# Designing a minibinder for a TOD1/MUCI70 glycosyltransferase-like protein

The target is the TOD1/MUCI70 glycosyltransferase-like domain-containing protein from Phaeodactylibacter xiamenensis.

Target sequence: MQFTGSAILSLFREALRQSPFVLFRHPYRDCIYEEADWCTRHHKDDPVLIQKTVDTIRTQNYPPHQGLAACGLIARQHHHAAVIQFSNAWWHFYQQHSRRDQLSFNYIAWQQQLPFRALPINIYDNPYLSIAPHKNRG

Starting binder: MDLSLVKGFTPIKTKKKKLYTAYYFKNKDGQRRVVIQPDGEDADLEIETFERDGKLFKLKNLN

Structure prediction before any mutation:
């Protein structure tokens, strides 16, 4: 087995048999609108761009509490047609809106009908990942 | 994922390992992007980590 010996790679291989796009569920919030408020309060992006993002999504009648992905780690079948279609739509939206991918991922996936899977694994607390803080970076 | 996330990124280095290749990128704001492509039968999949809020997630021992 060429891809053996890593628990995270085995996890993704199995999950990618069921969906072409896999990431983790956000551990603390489940709503783009609440995430936007959180990002504004914590200065995560230009508040004008955050509001523009929210306004666009509301105009399309995107309901609250539809889930929220943690976008710090993504596994995907990068040649899959649905993944390519989603990626192009996400890029187009991103050019006009907030740079916080977690404010747009679930909306664009809903709009484009991407069959993604958000695993119920806390990206900050799991056996697969470690976190490297910015201790020695420029 | 290619469009917005690769635009404005500069390659830093490539690490070739036995079972995967890791491509490191950095943008003008100093944010890092790491794209991991497994070799062999899983080569049609791609794993990406992106530095956010001063944190970069690292896969524990790809063994």
């Amino acid at each position: 087995m060429q891809f053996t010996g890593s628990a995270i790679l085995s996890l993704f291989r199995e999950a990618l048999r069921q969906s072409p796009f896999v990431l983790f569920r956000h551990p603390y919030r489940d709503c783009i609108y609440e995430e936007a408020d959180w990002c504004t309060r914590h200065h995560k992006d230009d508040p004008v761009l955050i509001q523009k993002t929210v306004d666009t999504i509301r105009t399309q009648n995107y309901p609250p509490h539809q889930g929220l992905a943690a976008c710090g780690l993504i596994a995907r079948q990068h040649h899959h047609a649905a993944v390519i279609q989603f990626s192009n739509a996400w890029w187009h939206f991103y050019q006009q809106h907030s740079r916080r991918d977690q404010l747009s991922f679930n909306y664009i996936a809903w709009q484009q009908q991407l069959p993604f899977r958000a695993l119920p694994i806390n990206i900050y607390d799991n056996p697969y990942l470690s976190i490297a803080p910015h201790k020695n970076r420029g | 994922m290619d469009l917005s996330l690769v635009k404005g990124f500069t390659p830093i280095k490539t690490k070739k390992k036995k079972l995967y290749t890791a491509y490191y990128f950095k943008n003008k704001d100093g944010q890092r992007r790491v794209v991991i492509q497994p070799d062999g039968e899983d080569a049609d999949l791609e794993i990406e980590t992106f530095e956010r809020d001063g944190k970069l997630f690292k896969l524990k021992n790809l063994n």

All structures and binding changes here are computed predictions, not measurements.

## The binder's fourth strand and the loop after it

The first variant changes G to Y at position 54 and F to L at position 57, and predicted affinity turns out far lower. In the starting binder, G54 makes a backbone hydrogen bond with target H134, while F57 nestles among target G72, I123, Y124, L129 and I131. Losing glycine's flexibility or the ring's bulk could be responsible, but the variant has no reliable pose to inspect. The starting binder remains the current lead.

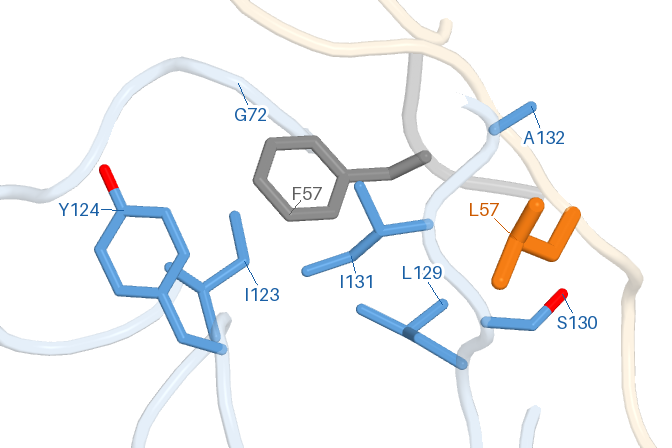
F to L at position 57, overlaid on the earlier pose near target I123, Y124, L129 and I131, with the old side chain gray, the new one orange and target residues blue. Each close-up shows one of several predicted models, with close polar atoms joined by dashes; the discussion ignores those that don't recur across predictions.

E to I at position 48 is predicted to enhance affinity. This strand residue keeps its backbone hydrogen bond with target I74 but trades a salt bridge to target R76 for nonpolar contact with it, and binder D2 now pairs with that arginine. Isoleucine favors strands and can lie along arginine's hydrocarbon stem, which may explain the gain. This variant becomes the current lead.

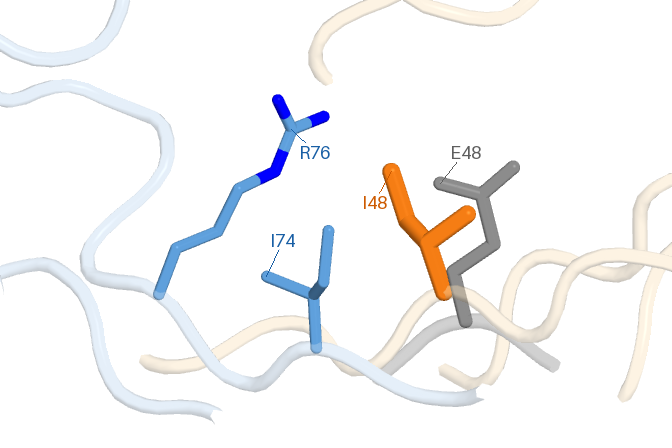
E to I at position 48, with target I74 and R76.

## The binder's N-terminal loop and the surface near target R99

When introduced into the current lead, D to T at position 29 has little effect on predicted binding. The loop loses its salt bridge to target R99, while binder R32 gains a hydrogen bond to target H134. The bridge seems dispensable, but the mutation is not kept.

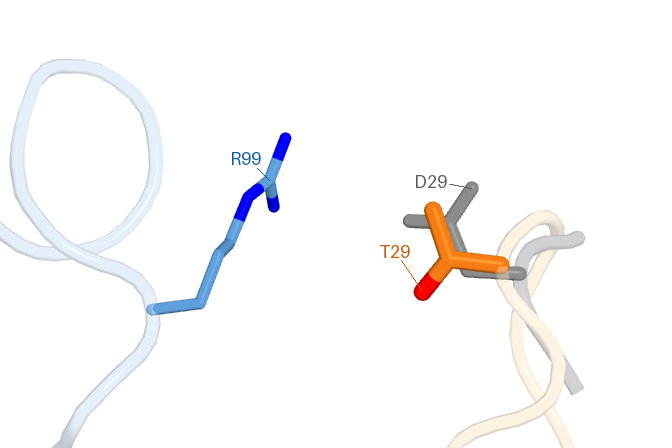
D to T at position 29, with target R99.

The model says that K to Q at position 7, together with K to E at position 58, leaves the interface about as strong as before. Like the lysine, Q7 hydrogen-bonds to target N88 and rests on target W91. E58 retains the backbone bond to target S130 and adds contact with target A132. Neither loop position seems to need a positive charge, and the current lead stands.

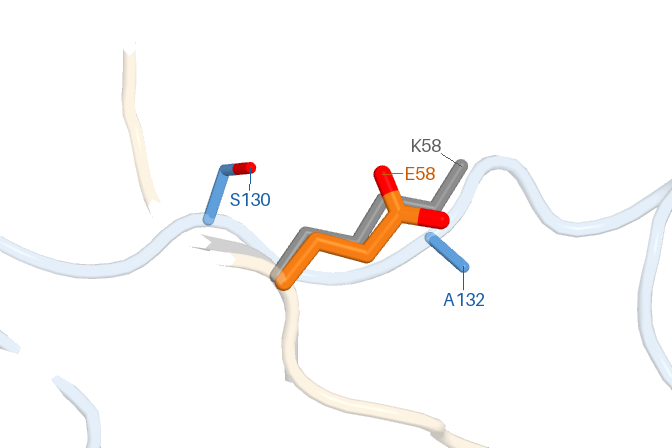
K to E at position 58, with target S130 and A132.

For the variant with Q to F at position 31 and E to Q at position 51, the predicted result is a loss relative to the current lead. Q31, on the third strand, hydrogen-bonds to target Y94 and R99, which a phenylalanine side chain cannot do. Position 51 has no steady contact either way, so the lost bonds are the likelier cause, though this is untested. Both mutations are dropped.

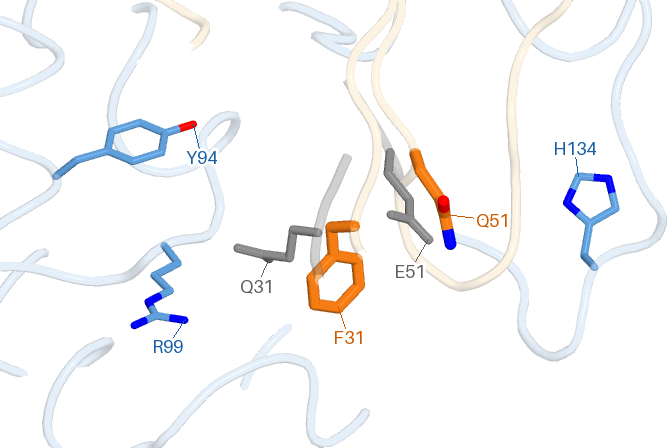
Q to F at position 31 and E to Q at position 51, with target Y94, R99 and H134.

If L at position 5 becomes M, the prediction is essentially no change. Leucine touches target R76, S87 and W90, whereas methionine reaches only W90. One flexible hydrophobic side chain apparently substitutes for the other, and the current lead keeps L5.

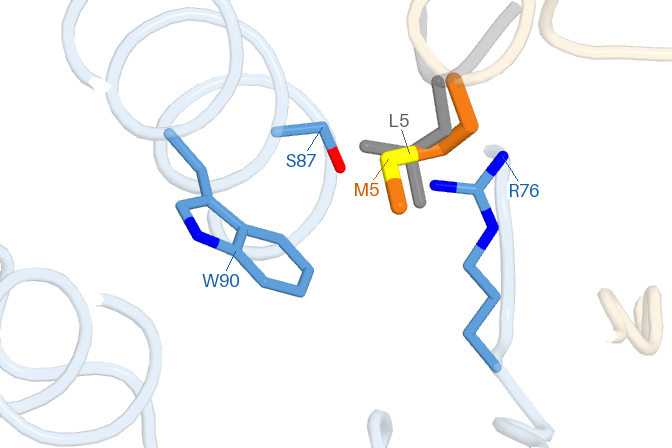
L to M at position 5, with target R76, S87 and W90.

After D to K at position 2, predicted affinity is lower. D2 forms a salt bridge and a backbone hydrogen bond with target R76 and touches target H78, while K2 holds no steady contact. Binder L5 and K7 also lose contacts, suggesting that a positive charge near R76 unsettles this loop. D2 stays.

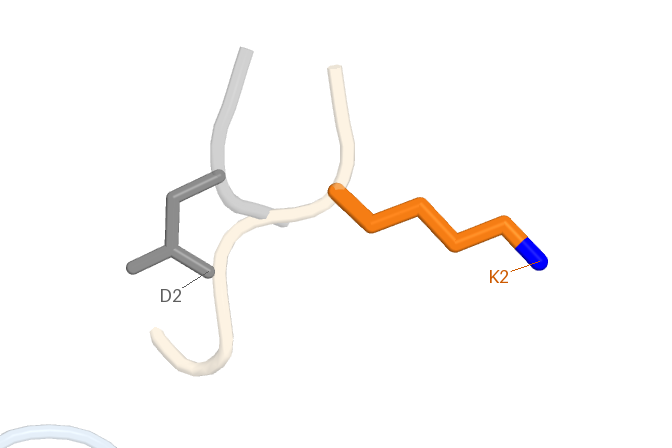
D to K at position 2, with the old binder overlaid on the new pose and no target residue close enough to draw.

## The strand beside target R76 and the binder's C-terminal loop

E to S at position 46, combined with F to M at position 57, is predicted to reduce affinity. S46 keeps the strand's backbone pairing with target R76 and replaces the salt bridge with hydrogen bonds to target R76 and H78. M57 retains only target I123 and I131 from the ring's broad hydrophobic patch. Poorer filling there is a plausible cause, though position 46 may contribute. Neither is kept.

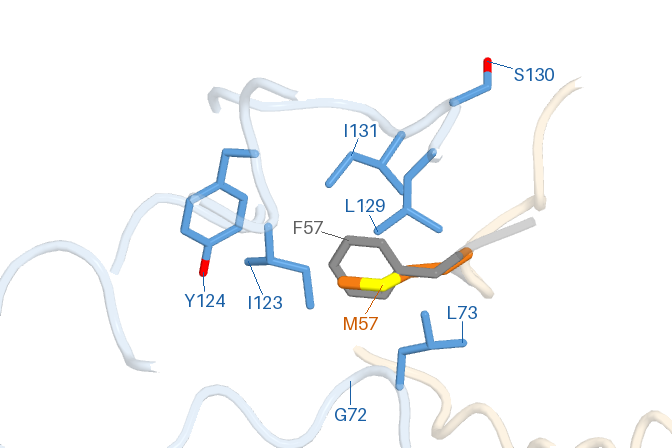
F to M at position 57, with target G72, I123, Y124, L129 and I131.

Introducing E to W at position 46 and K to F at position 60 severely impairs predicted binding. W46 keeps the backbone pairing but cannot form a salt bridge to target R76. K60 runs along target P127 through S130 and bonds to the Y128 backbone, whereas F60 only grazes target I8 and Y128. The binder's tail appears to loosen, although either mutation could be at fault, and both are discarded.

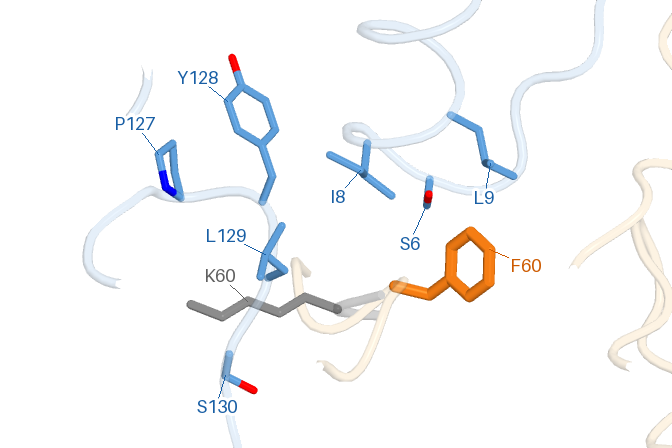
K to F at position 60, with target I8 and P127 through S130.

The model says that L to A at position 19, with L to Y at position 59, greatly weakens the interface. Position 19 makes only glancing contact before and after. Y59 extends leucine's contact with target I8 to include F3 and L129, so the contacts do not explain the loss. The hydroxyl may suit this greasy site poorly, or L19 may support the binder's fold. The current lead is unchanged.

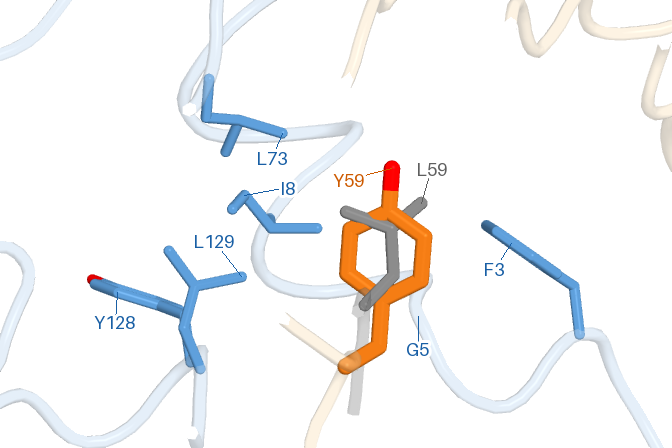
L to Y at position 59, with target F3, I8 and L129.

With E to P at position 46 and E to I at position 51, predicted binding falls below the current lead's. Proline lacks an amide hydrogen, and the backbone pairing with target R76 gives way to a different backbone contact while the salt bridge disappears. Position 51 again makes no steady contact, so a disturbed strand is the more natural reading. Neither mutation is carried forward.

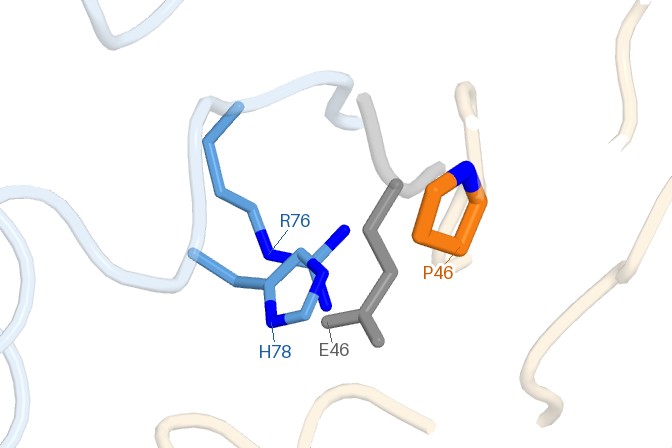
E to P at position 46, with target R76 and H78.

## The target helix from I8 to L16

If L becomes F at both positions 45 and 59, the predicted verdict is improvement. In the loop before the fourth strand, F45 reaches target F12 and R13 as well as leucine's partner, L16. F59 adds target L129 to I8. Larger rings plausibly cover these largely hydrophobic surfaces better, though their contributions cannot be separated. This variant becomes the current lead.

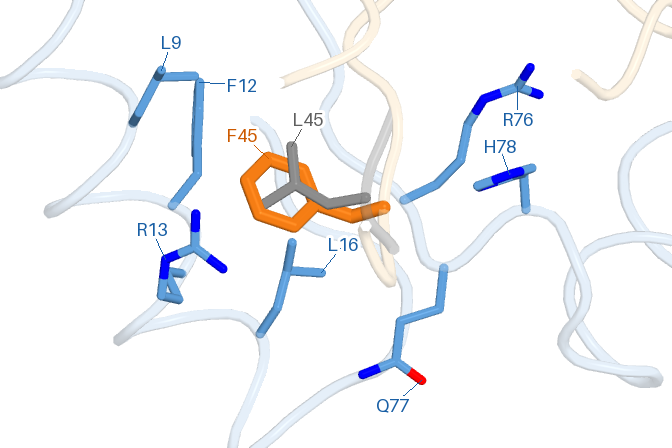
L to F at position 45, with target L9, F12, R13 and L16.

Predicted affinity following K to V at position 7 and F to Q at position 45 comes out lower. V7 still rests on target W91 and adds a backbone hydrogen bond to it. Q45 keeps target L16 but loses F12 and R13, consistent with a preference for a large nonpolar group at this helix. Both mutations are dropped.

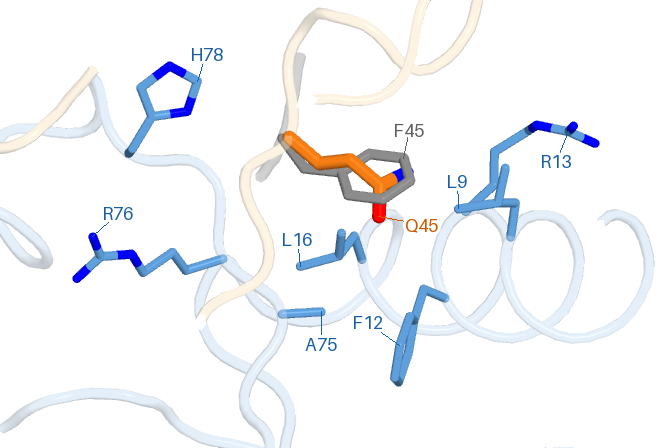
F to Q at position 45, with target F12, R13 and L16.

D to E at position 44 is predicted to preserve affinity. Either acid merely brushes target R76, Q77 and H78, so the extra length seems to offer nothing. The current lead keeps D44.

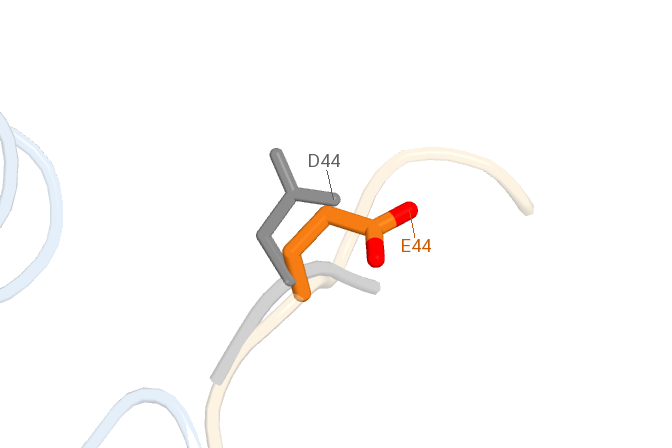
D to E at position 44, with no target residue close enough to draw.

## The target's strand and its flanking surfaces

Introduced together, L to Y at position 5 and T to I at position 49 improve predicted binding. Y5 keeps target S87 and W90, regains contact with target R76 and hydrogen-bonds to S87. I49 meets target L73, as threonine does, but with a wholly nonpolar side chain. Either could drive the gain, which comes even though binder E46 loses its salt bridge to R76. This variant becomes the current lead.

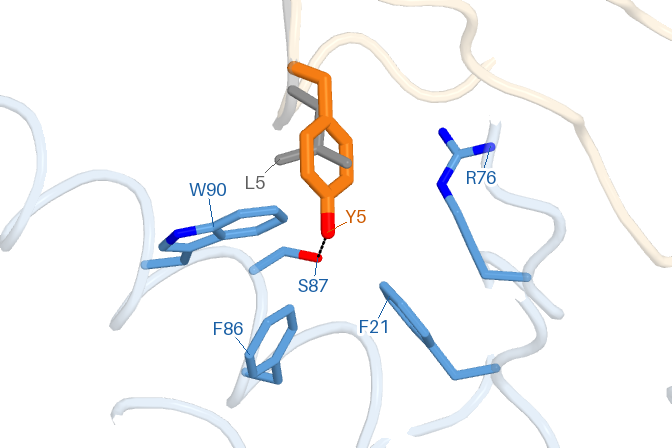
L to Y at position 5, with target R76, S87 and W90.

The model says that R to K at position 33, paired with F to Q at position 59, weakens the interface sharply. R33 only skims target Y94, and K33 has no steady contact. Q59 hydrogen-bonds to target S6 but abandons target I8 and L129, and binder F45 loses target F12. The polar bond probably cannot repay the lost hydrophobic contact. Neither mutation is kept.

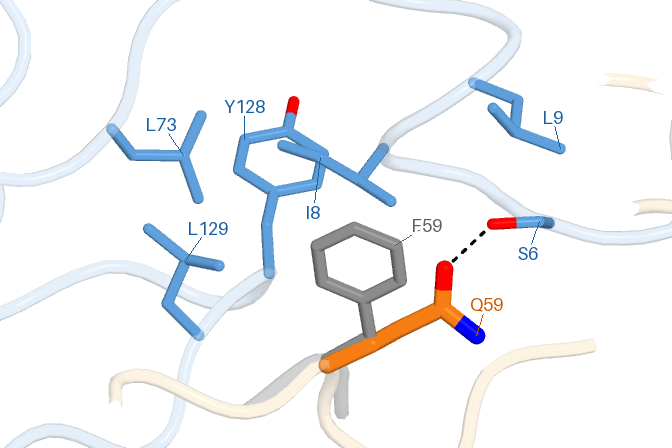
F to Q at position 59, with target S6, I8 and L129.

For I to K at position 48 with K to M at position 55, the predicted result is a loss against the current lead. K48 preserves the backbone bond to target I74 but loses the side-chain contact and puts a positive charge beside target R76. M55 adds target P133 to its neighbors I131 and A132. Repulsion at position 48 is the likelier explanation, and both mutations are dropped.

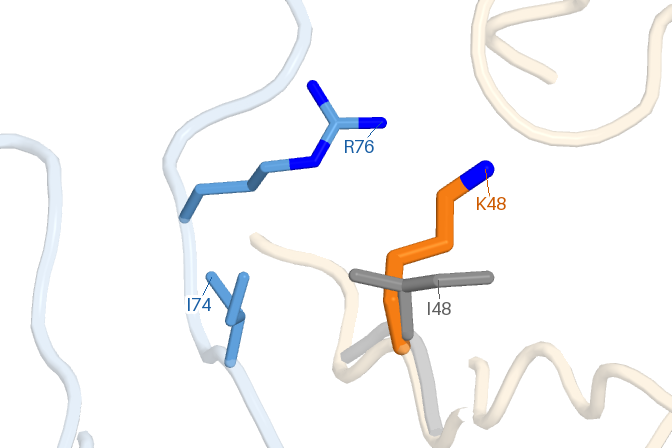
I to K at position 48, with target I74 and R76.

If S becomes Y at position 4 and E becomes D at position 46, the prediction is impaired binding. Y4 settles against target S87, and D46 keeps the strand pairing while restoring a salt bridge to target R76. Binder D2 loses target H78, and binder R52 loses its bond to the target C71 backbone. These mixed changes offer no clear explanation, and the current lead stands.

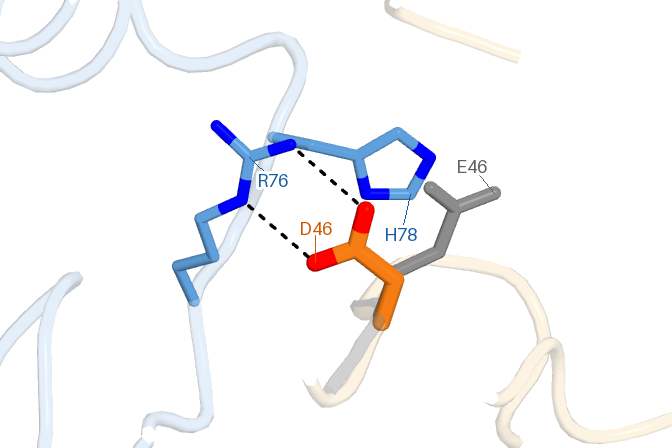
E to D at position 46, with target R76 and H78.

## What this target wants from a binder

The best design overall carries Y5, F45, I48, I49 and F59, and is predicted to bind far better than the starting binder.

Final binder: MDLSYVKGFTPIKTKKKKLYTAYYFKNKDGQRRVVIQPDGEDADFEIIIFERDGKLFKFKNLN

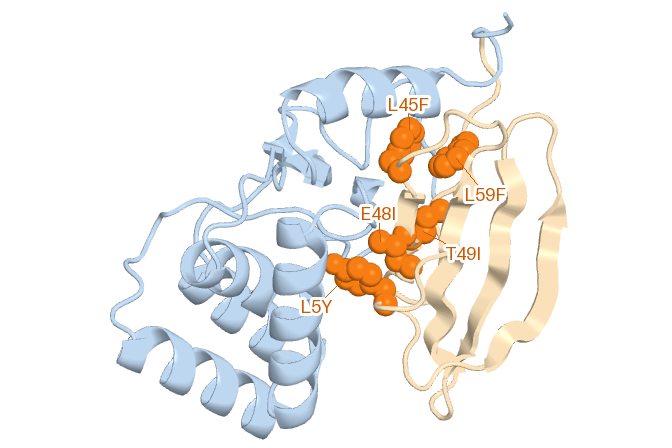
The final complex, with the target pale blue, the binder pale orange and side chains that differ from the start shown as orange spheres.

The predictions favor a binder strand whose positions 46, 48 and 50 pair with the backbone of target R76, I74 and G72, with isoleucines at 47 through 49 supplying nonpolar contact. Of the retained mutations, only I48 shows its benefit in isolation.

Around that strand, the favored design places F45 on target L9, F12, R13 and L16, F57 on the patch around target I123 and I131, and F59 between target I8 and L129. Binder Y5 meets target S87 and W90, D2 balances target R76, and K60 holds the tail along target P127 through S130.

The predictions argue against positive charges at binder positions 2 and 48, proline at 46, smaller side chains at 57, and polar groups at 45 and 59, although most of that evidence comes from paired mutations. Every variant replacing E46 also fares worse, always alongside another change. Binder positions 29, 44 and 58 appear tolerant of the substitutions tried.